Interviewer: What is the target, and where does the binder sit?

Designer: The target is PerR, a bacterial peroxide stress regulator of the FUR family. The binder, a nanobody, is modelled against an acidic loop, nearby helices and a short strand. All structures and changes in binding here are computer predictions, not laboratory measurements.

Interviewer: The target sequence is: MDDILNKYREKGFRLTPQRVSILEFLKDNTDHPTAEDIFSGIKKTHPTISLATVYNTVQALSDIGELTELTINSERKHYDPDTSVHHHIVCTTCKKIADVFVDYSESLHLPEEILSGFQVTGNHVDFSGICTGCVE

The starting nanobody is: QVQLQESGGGLVQPGGSLRLSCAASGTTLSSHSNGWYRQAPGKERELVASINFLGGTRYAESVEGRFTISRDNVKNTLYLQMNSLKPEDTAMYYCRDHPSGSWGQGTQVTVSS

In silico complex, binder last:
Amino acid sequence: MDDILNKYREKGFRLTPQRVSILEFLKDNTDHPTAEDIFSGIKKTHPTISLATVYNTVQALSDIGELTELTINSERKHYDPDTSVHHHIVCTTCKKIADVFVDYSESLHLPEEILSGFQVTGNHVDFSGICTGCVE
Amino acid sequence: QVQLQESGGGLVQPGGSLRLSCAASGTTLSSHSNGWYRQAPGKERELVASINFLGGTRYAESVEGRFTISRDNVKNTLYLQMNSLKPEDTAMYYCRDHPSGSWGQGTQVTVSS
Repeated sequence: MDDILNKYREKGFRLTPQRVSILEFLKDNTDHPTAEDIFSGIKKTHPTISLATVYNTVQALSDIGELTELTINSERKHYDPDTSVHHHIVCTTCKKIADVFVDYSESLHLPEEILSGFQVTGNHVDFSGICTGCVE
Repeated sequence: QVQLQESGGGLVQPGGSLRLSCAASGTTLSSHSNGWYRQAPGKERELVASINFLGGTRYAESVEGRFTISRDNVKNTLYLQMNSLKPEDTAMYYCRDHPSGSWGQGTQVTVSS
């Protein structure tokens, strides 16, 4: 815990008890929560927390590079504390998101007219599908 | 109210095996991610293994190939099969249900010659 808190202090992130609870909720979280998911999970231990506090905290974490904002669901932002380069798939029915840890760079080909004008520095692949829990 | 109860720890010789269990109530483990963590004396809790809502698994490098996480959706129970145990695996082991933020009470695993 202290090592995690020191890391955020060194990045200029102001720590409050409510923000620490949000960090603890996010640590190792692979469910790609929305701000509303975080709020619901924290409210049990911090009943006075506001959704605005959650939004401000996730924005601050994103600004310092400690949280990735996912826009794969057009209705709501989801958040990923794993900031490594990787990909995602969203269920179009329930909006649950899963990580895809595959390097697609050899499988993705850009037209030569594009390659002649750009130094390609990366890729980001978002998939859509229907998860097994939502398939009839 | 979410409750998590770990069991299956104990004293074992190096190279031995243990199977940890985490019985859950007040939450449906199969709906989200869950994980096993461990904490050795003087160390921070560390993620050992996780399982997502699709049943996909991830492991800490130090245990990959030796430990297996699984989930029984009917029994609402999370498991950790630990094989080829080493003295450095000695720790208190905890399960976690991520959306609730809940932890169990822990079960001690001690590997000594």

Numbering runs sequentially along each chain, not by an antibody scheme. What does R to Y at position 96 of the binder do?

Designer: R96, in CDR3, hydrogen bonds to the backbone of target E24. The design scores about level with the start, which remains the parent sequence, the one to build on. Tyrosine only grazes target F25, so the original bond seems dispensable.

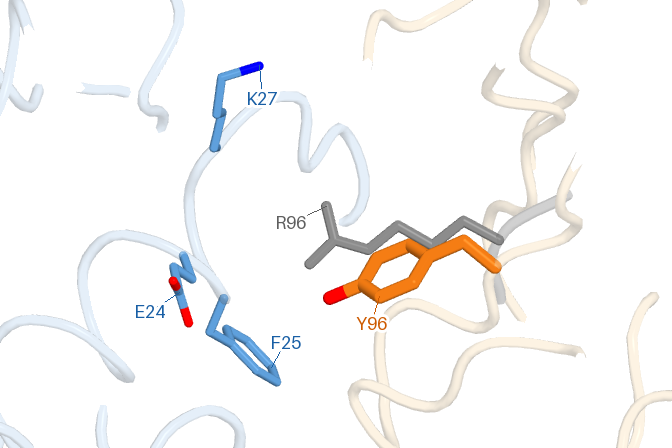
R to Y at position 96, with the old side chain gray, the new one orange, and target E24, F25 and K27 blue. Here and below, any dashes link polar atoms that lie close in one sampled model; only those that persist from model to model count as bonds in the text.

Interviewer: And H to F at position 98?

Designer: H98, also in CDR3, rests against target D28 and N29. The substitution is computed to be favorable and enters the parent sequence. Phenylalanine keeps both contacts, while binder R96 gains hydrogen bonds to the backbone of target F25 and K27. The nonpolar ring may seat CDR3 more snugly.

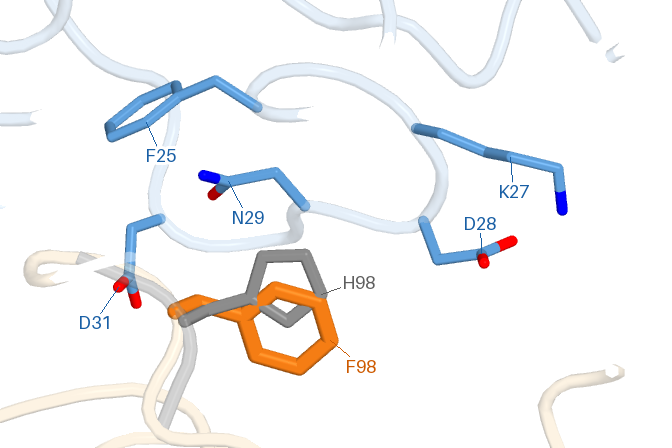
H to F at position 98, beside target F25, K27, D28 and N29.

Interviewer: What about H to Y at position 32?

Designer: H32, in CDR1, just brushes target D31. This design scores above the parent sequence and replaces it. Tyrosine makes the same faint contact, so the contacts do not explain the gain.

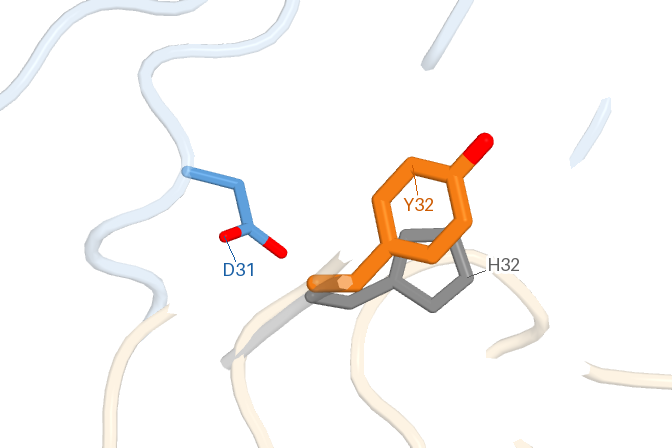
H to Y at position 32, beside target D31.

Interviewer: How about S to K at position 31, R to K at position 58 and P to Y at position 99 together?

Designer: Binder S31 hydrogen bonds through its backbone to target K96, R58 in CDR2 lies against target F101, and P99 in CDR3 skims target F25, D31 and G41. The score is essentially unchanged, and the parent sequence stays. The backbone bond survives, probably because it needs no particular side chain, while K58 and Y99 make only glancing contacts.

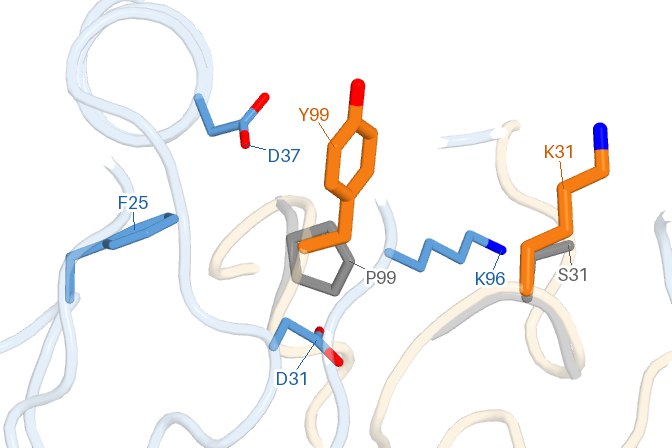
P to Y at position 99 and S to K at position 31, with target F25, D31, D37 and K96.

Interviewer: And S to A at position 33, L to Y at position 54 and R to Q at position 58?

Designer: S33, in CDR1, hydrogen bonds to target T30 and D31. L54, in CDR2, grazes target A98, and R58 meets target F101. The design is strongly disfavored by the calculation and is dropped. No reliable binding arrangement emerges. Losing the serine hydroxyl could be responsible, but the substitutions cannot be separated.

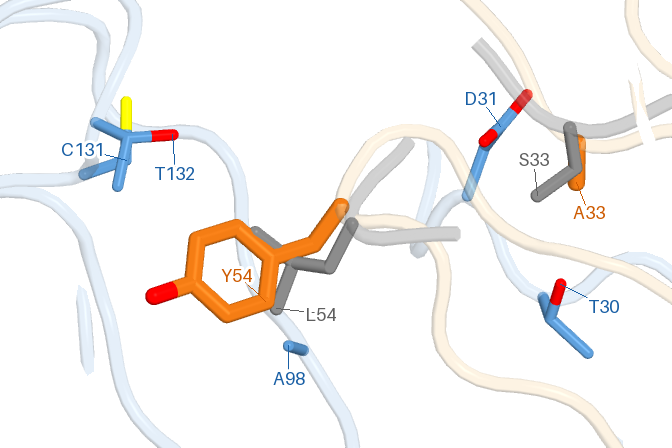
S to A at position 33 and L to Y at position 54, with target T30, D31 and A98.

Interviewer: What does L to R at position 54 do alone?

Designer: The leucine has just that light contact with target A98. The design scores far below the parent sequence, and the nanobody can no longer be placed with confidence. A long, charged side chain may be hard to accommodate by this largely nonpolar patch.

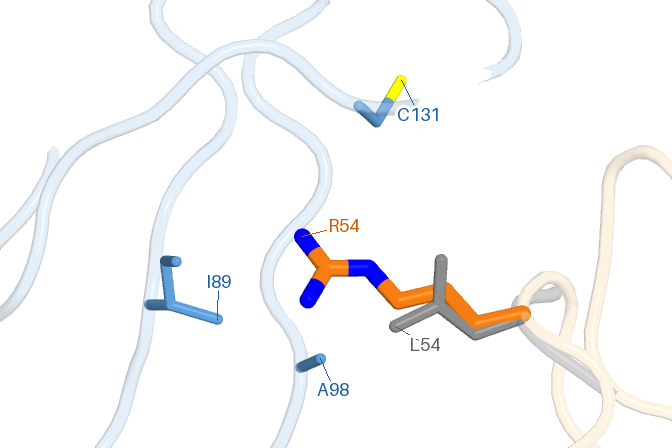
L to R at position 54, laid onto the earlier design's pose, with target I89, A98 and C131.

Interviewer: And F to V at position 98?

Designer: F98 lies across target D28 and N29. The valine design is a far poorer predicted binder. Valine only brushes target F25, N29 and D31, and hydrogen bonds vanish from binder Y37 to target D28 and from binder R96 to target F25. A short, branched side chain probably cannot cover the loop as a ring does.

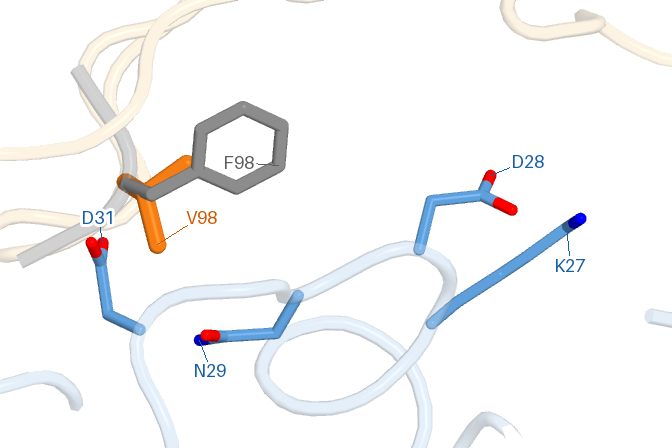
F to V at position 98, with target K27, D28, N29 and D31.

Interviewer: What of S to V at position 31, S to L at position 33 and R to Y at position 96?

Designer: S31 bonds through its backbone to target K96, S33 bonds to target T30 and D31, and R96 to the backbone of target E24, F25 and K27. The design is far inferior by the score, with no dependable model of the complex. Leucine may crowd the serine's polar site, though nothing isolates that effect.

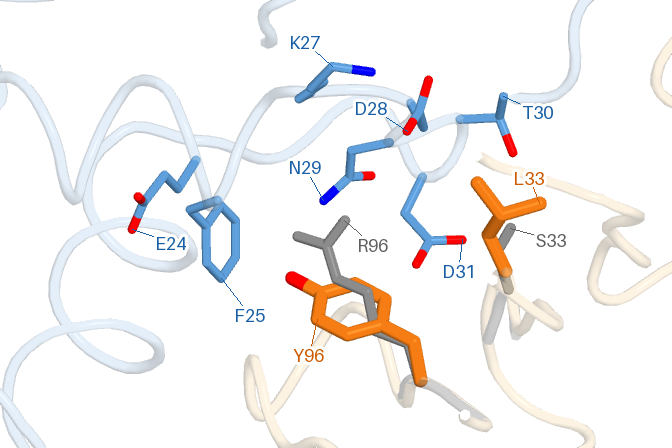
S to L at position 33 and R to Y at position 96, laid onto the earlier design's pose, with target E24, F25, T30 and D31.

Interviewer: And S to E at position 31, S to N at position 33 and F to W at position 53?

Designer: The serines make the bonds just described, and F53, in CDR2, covers target K96, I97 and A98. This design scores below the parent sequence. E31 keeps the backbone bond, N33 bonds to target T30 and D31, and W53 adds contact with target C131 and a bond to the backbone of target I97. However, binder Y37 loses its bond to target D28. The larger residues may together shift the nanobody, so that added contacts bring no net gain.

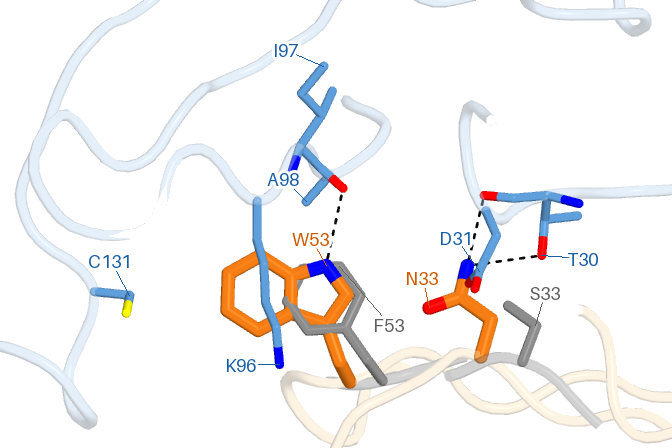
F to W at position 53 and S to N at position 33, with target T30, D31, I97 and C131.

Interviewer: What happens with R to K at position 58, F to Y at position 98 and P to Y at position 99?

Designer: R58 contacts target F101, F98 covers target D28 and N29, and P99 skims target F25, D31 and G41. The combination is computed to be unfavorable. Both tyrosines keep the old contacts, but K58 finds no stable partner. That loss may contribute, although an earlier design carrying K58 scores level, so the cause is uncertain.

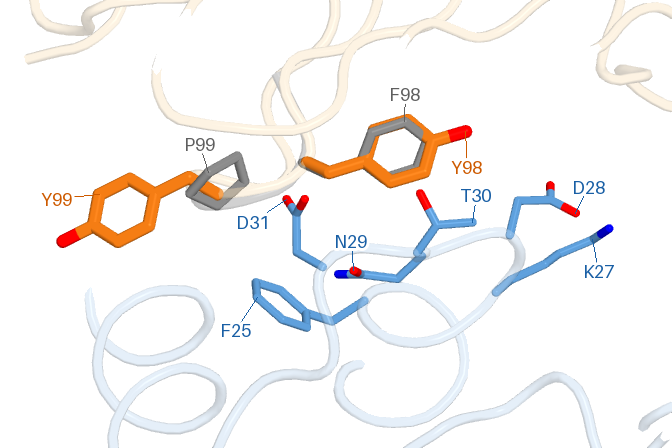
F to Y at position 98 and P to Y at position 99, with target F25, D28, N29 and D31.

Interviewer: And N to G at position 52?

Designer: N52, in CDR2, has only a slight contact with target T30. The calculation strongly disfavors the glycine design and gives no trustworthy placement. So small a contact hardly explains this, but glycine may loosen the loop that presents binder F53.

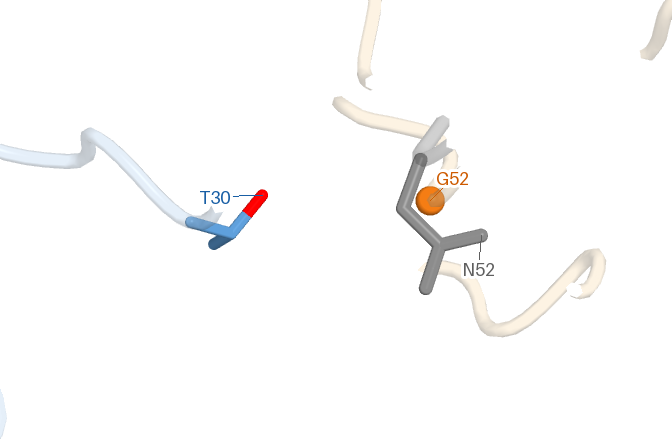
N to G at position 52, beside target T30.

Interviewer: How does F to Y at position 53 fare?

Designer: F53 sits on the target strand at K96, I97 and A98. The design is a poorer predicted binder. Tyrosine keeps the first two contacts but loses A98, and binder R96 loses its bond to target F25. The added hydroxyl may fit badly against this patch and displace the ring.

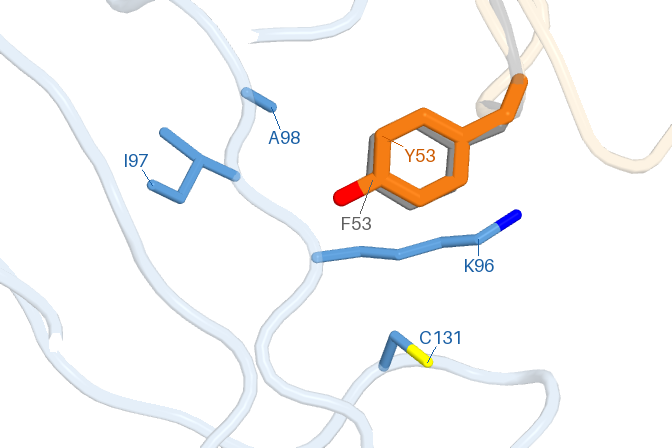
F to Y at position 53, with target K96, I97, A98 and C131.

Interviewer: And F to R at position 98?

Designer: The ring rests on target D28 and N29. Arginine is inferior by the score, so the parent sequence stands. It contacts target N29 and bonds to the backbone of target F25, K27 and D28. Meanwhile binder R96 loses its bonds to target F25 and K27, and binder Y37 its bond to target D28. The new arginine seems to compete with its neighbors for partners.

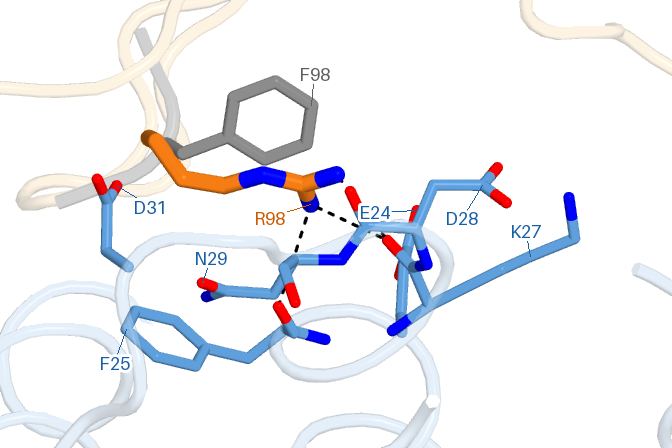
F to R at position 98, with target F25, K27, D28 and N29.

Interviewer: What about P to I at position 99, S to T at position 100 and G to A at position 101?

Designer: These CDR3 residues touch lightly: P99 at target F25, D31 and G41, S100 at target G41 and K44, and G101 at target F25. The design is favored by the calculation and becomes the parent sequence. I99 now presses against target D37, and A101 against target F25 and G41, while T100 only grazes G41. Closer packing along the helices is the likely reason, though no single substitution can take the credit.

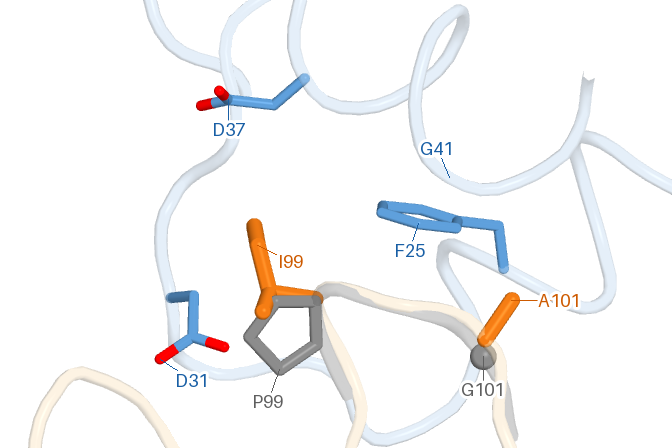
P to I at position 99 and G to A at position 101, with target F25, D37 and G41.

Interviewer: And L to P at position 54?

Designer: L54 still just reaches target A98. The design scores about the same as the parent sequence, so leucine stays. Proline sits more firmly against A98, and binder F53 gains contact with target C131. A compact, nonpolar residue appears to be tolerated here.

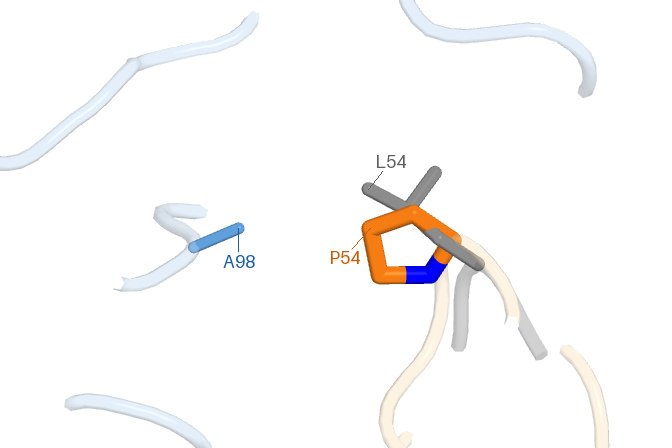
L to P at position 54, beside target A98.

Interviewer: What does F to R at position 98 do in this parent sequence?

Designer: F98 again covers target D28 and N29. The design scores far below the parent sequence. Arginine bonds to the backbone of target F25 and K27 and keeps the N29 contact. But binder Y32 loses the packing it now has against target D31 and K96, and binder S33 loses its bond to target T30. The disturbance apparently spreads to CDR1.

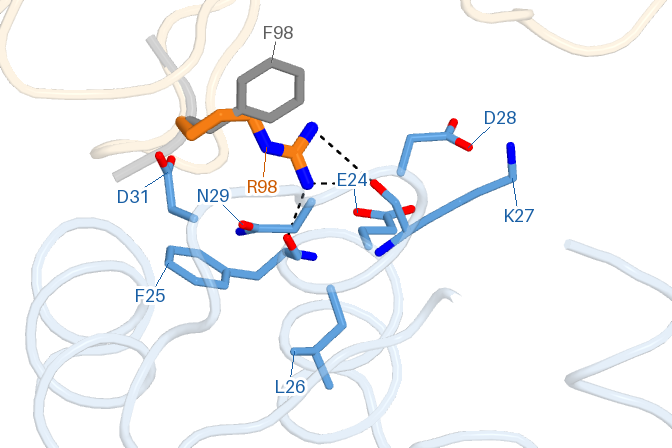
F to R at position 98, with target F25, K27, N29 and D31.

Interviewer: And A to R at position 101?

Designer: A101 nestles against target F25 and G41. The substitution is computed to be highly unfavorable. Arginine keeps F25 and bonds to target S21 but gives up G41, and binder Y32 comes off target K96. Binder E44 no longer sits close to the like-charged target D2, which evidently does not compensate. The space probably suits a small side chain.

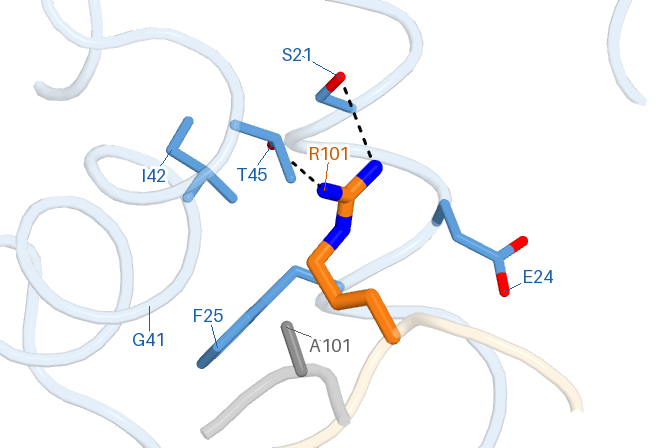
A to R at position 101, with target S21, F25 and G41.

Interviewer: How about F to Y at position 98 alone?

Designer: The phenylalanine lies on target D28 and N29. The calculation has no clear preference, and the parent sequence is kept. Tyrosine holds both contacts, although binder R58 leaves target F101. Either six-membered ring seems to fit.

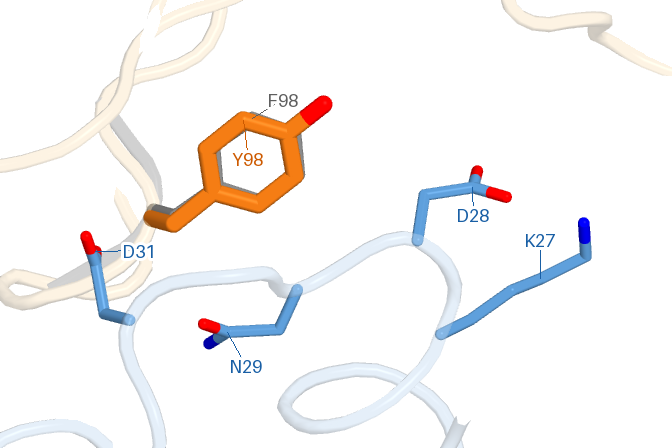
F to Y at position 98, with target K27, D28, N29 and D31.

Interviewer: Which design is best overall?

Designer: It combines H to Y at position 32, H to F at position 98, P to I at position 99, S to T at position 100 and G to A at position 101. It is a far better predicted binder than the start, with a confidently modelled interface.

Its sequence is: QVQLQESGGGLVQPGGSLRLSCAASGTTLSSYSNGWYRQAPGKERELVASINFLGGTRYAESVEGRFTISRDNVKNTLYLQMNSLKPEDTAMYYCRDFITASWGQGTQVTVSS

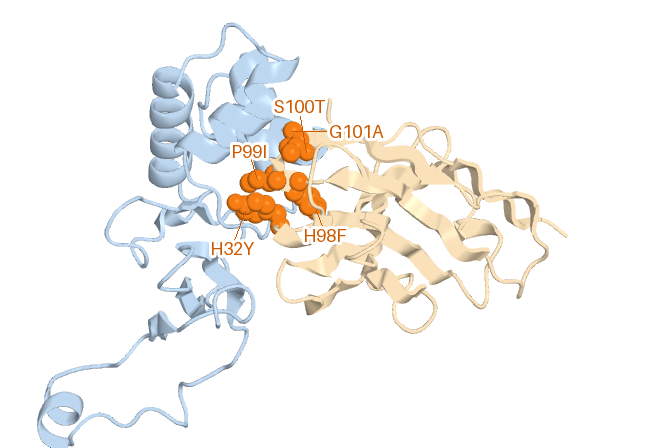
The whole final complex, with the target pale blue, the binder pale orange, and side chains that differ from the start as orange spheres.

Interviewer: What does this target want from a binder?

Designer: The predictions favor phenylalanine or tyrosine at binder position 98, over target D28 and N29, and phenylalanine at 53, on the target strand from K96 to A98. They favor tyrosine at 32, beside target D31, and keeping asparagine at 52. Serine at 33 bonds to target T30 and D31, and every design replacing it scores lower, though always with other substitutions present. Isoleucine, threonine and alanine at 99 to 101 are favored as a group, against target F25, D37 and G41.

In support, framework Y37 and L47 meet target D28, the backbone of binder S31 bonds to target K96, and binder R58 lies on target F101 and forms a salt bridge with target D99.

The predictions disfavor valine at 98, glycine at 52, tyrosine at 53, and arginine at 54, 98 or 101. Although the site is acidic, they favor well-fitted, uncharged side chains at those three positions over added positive charge.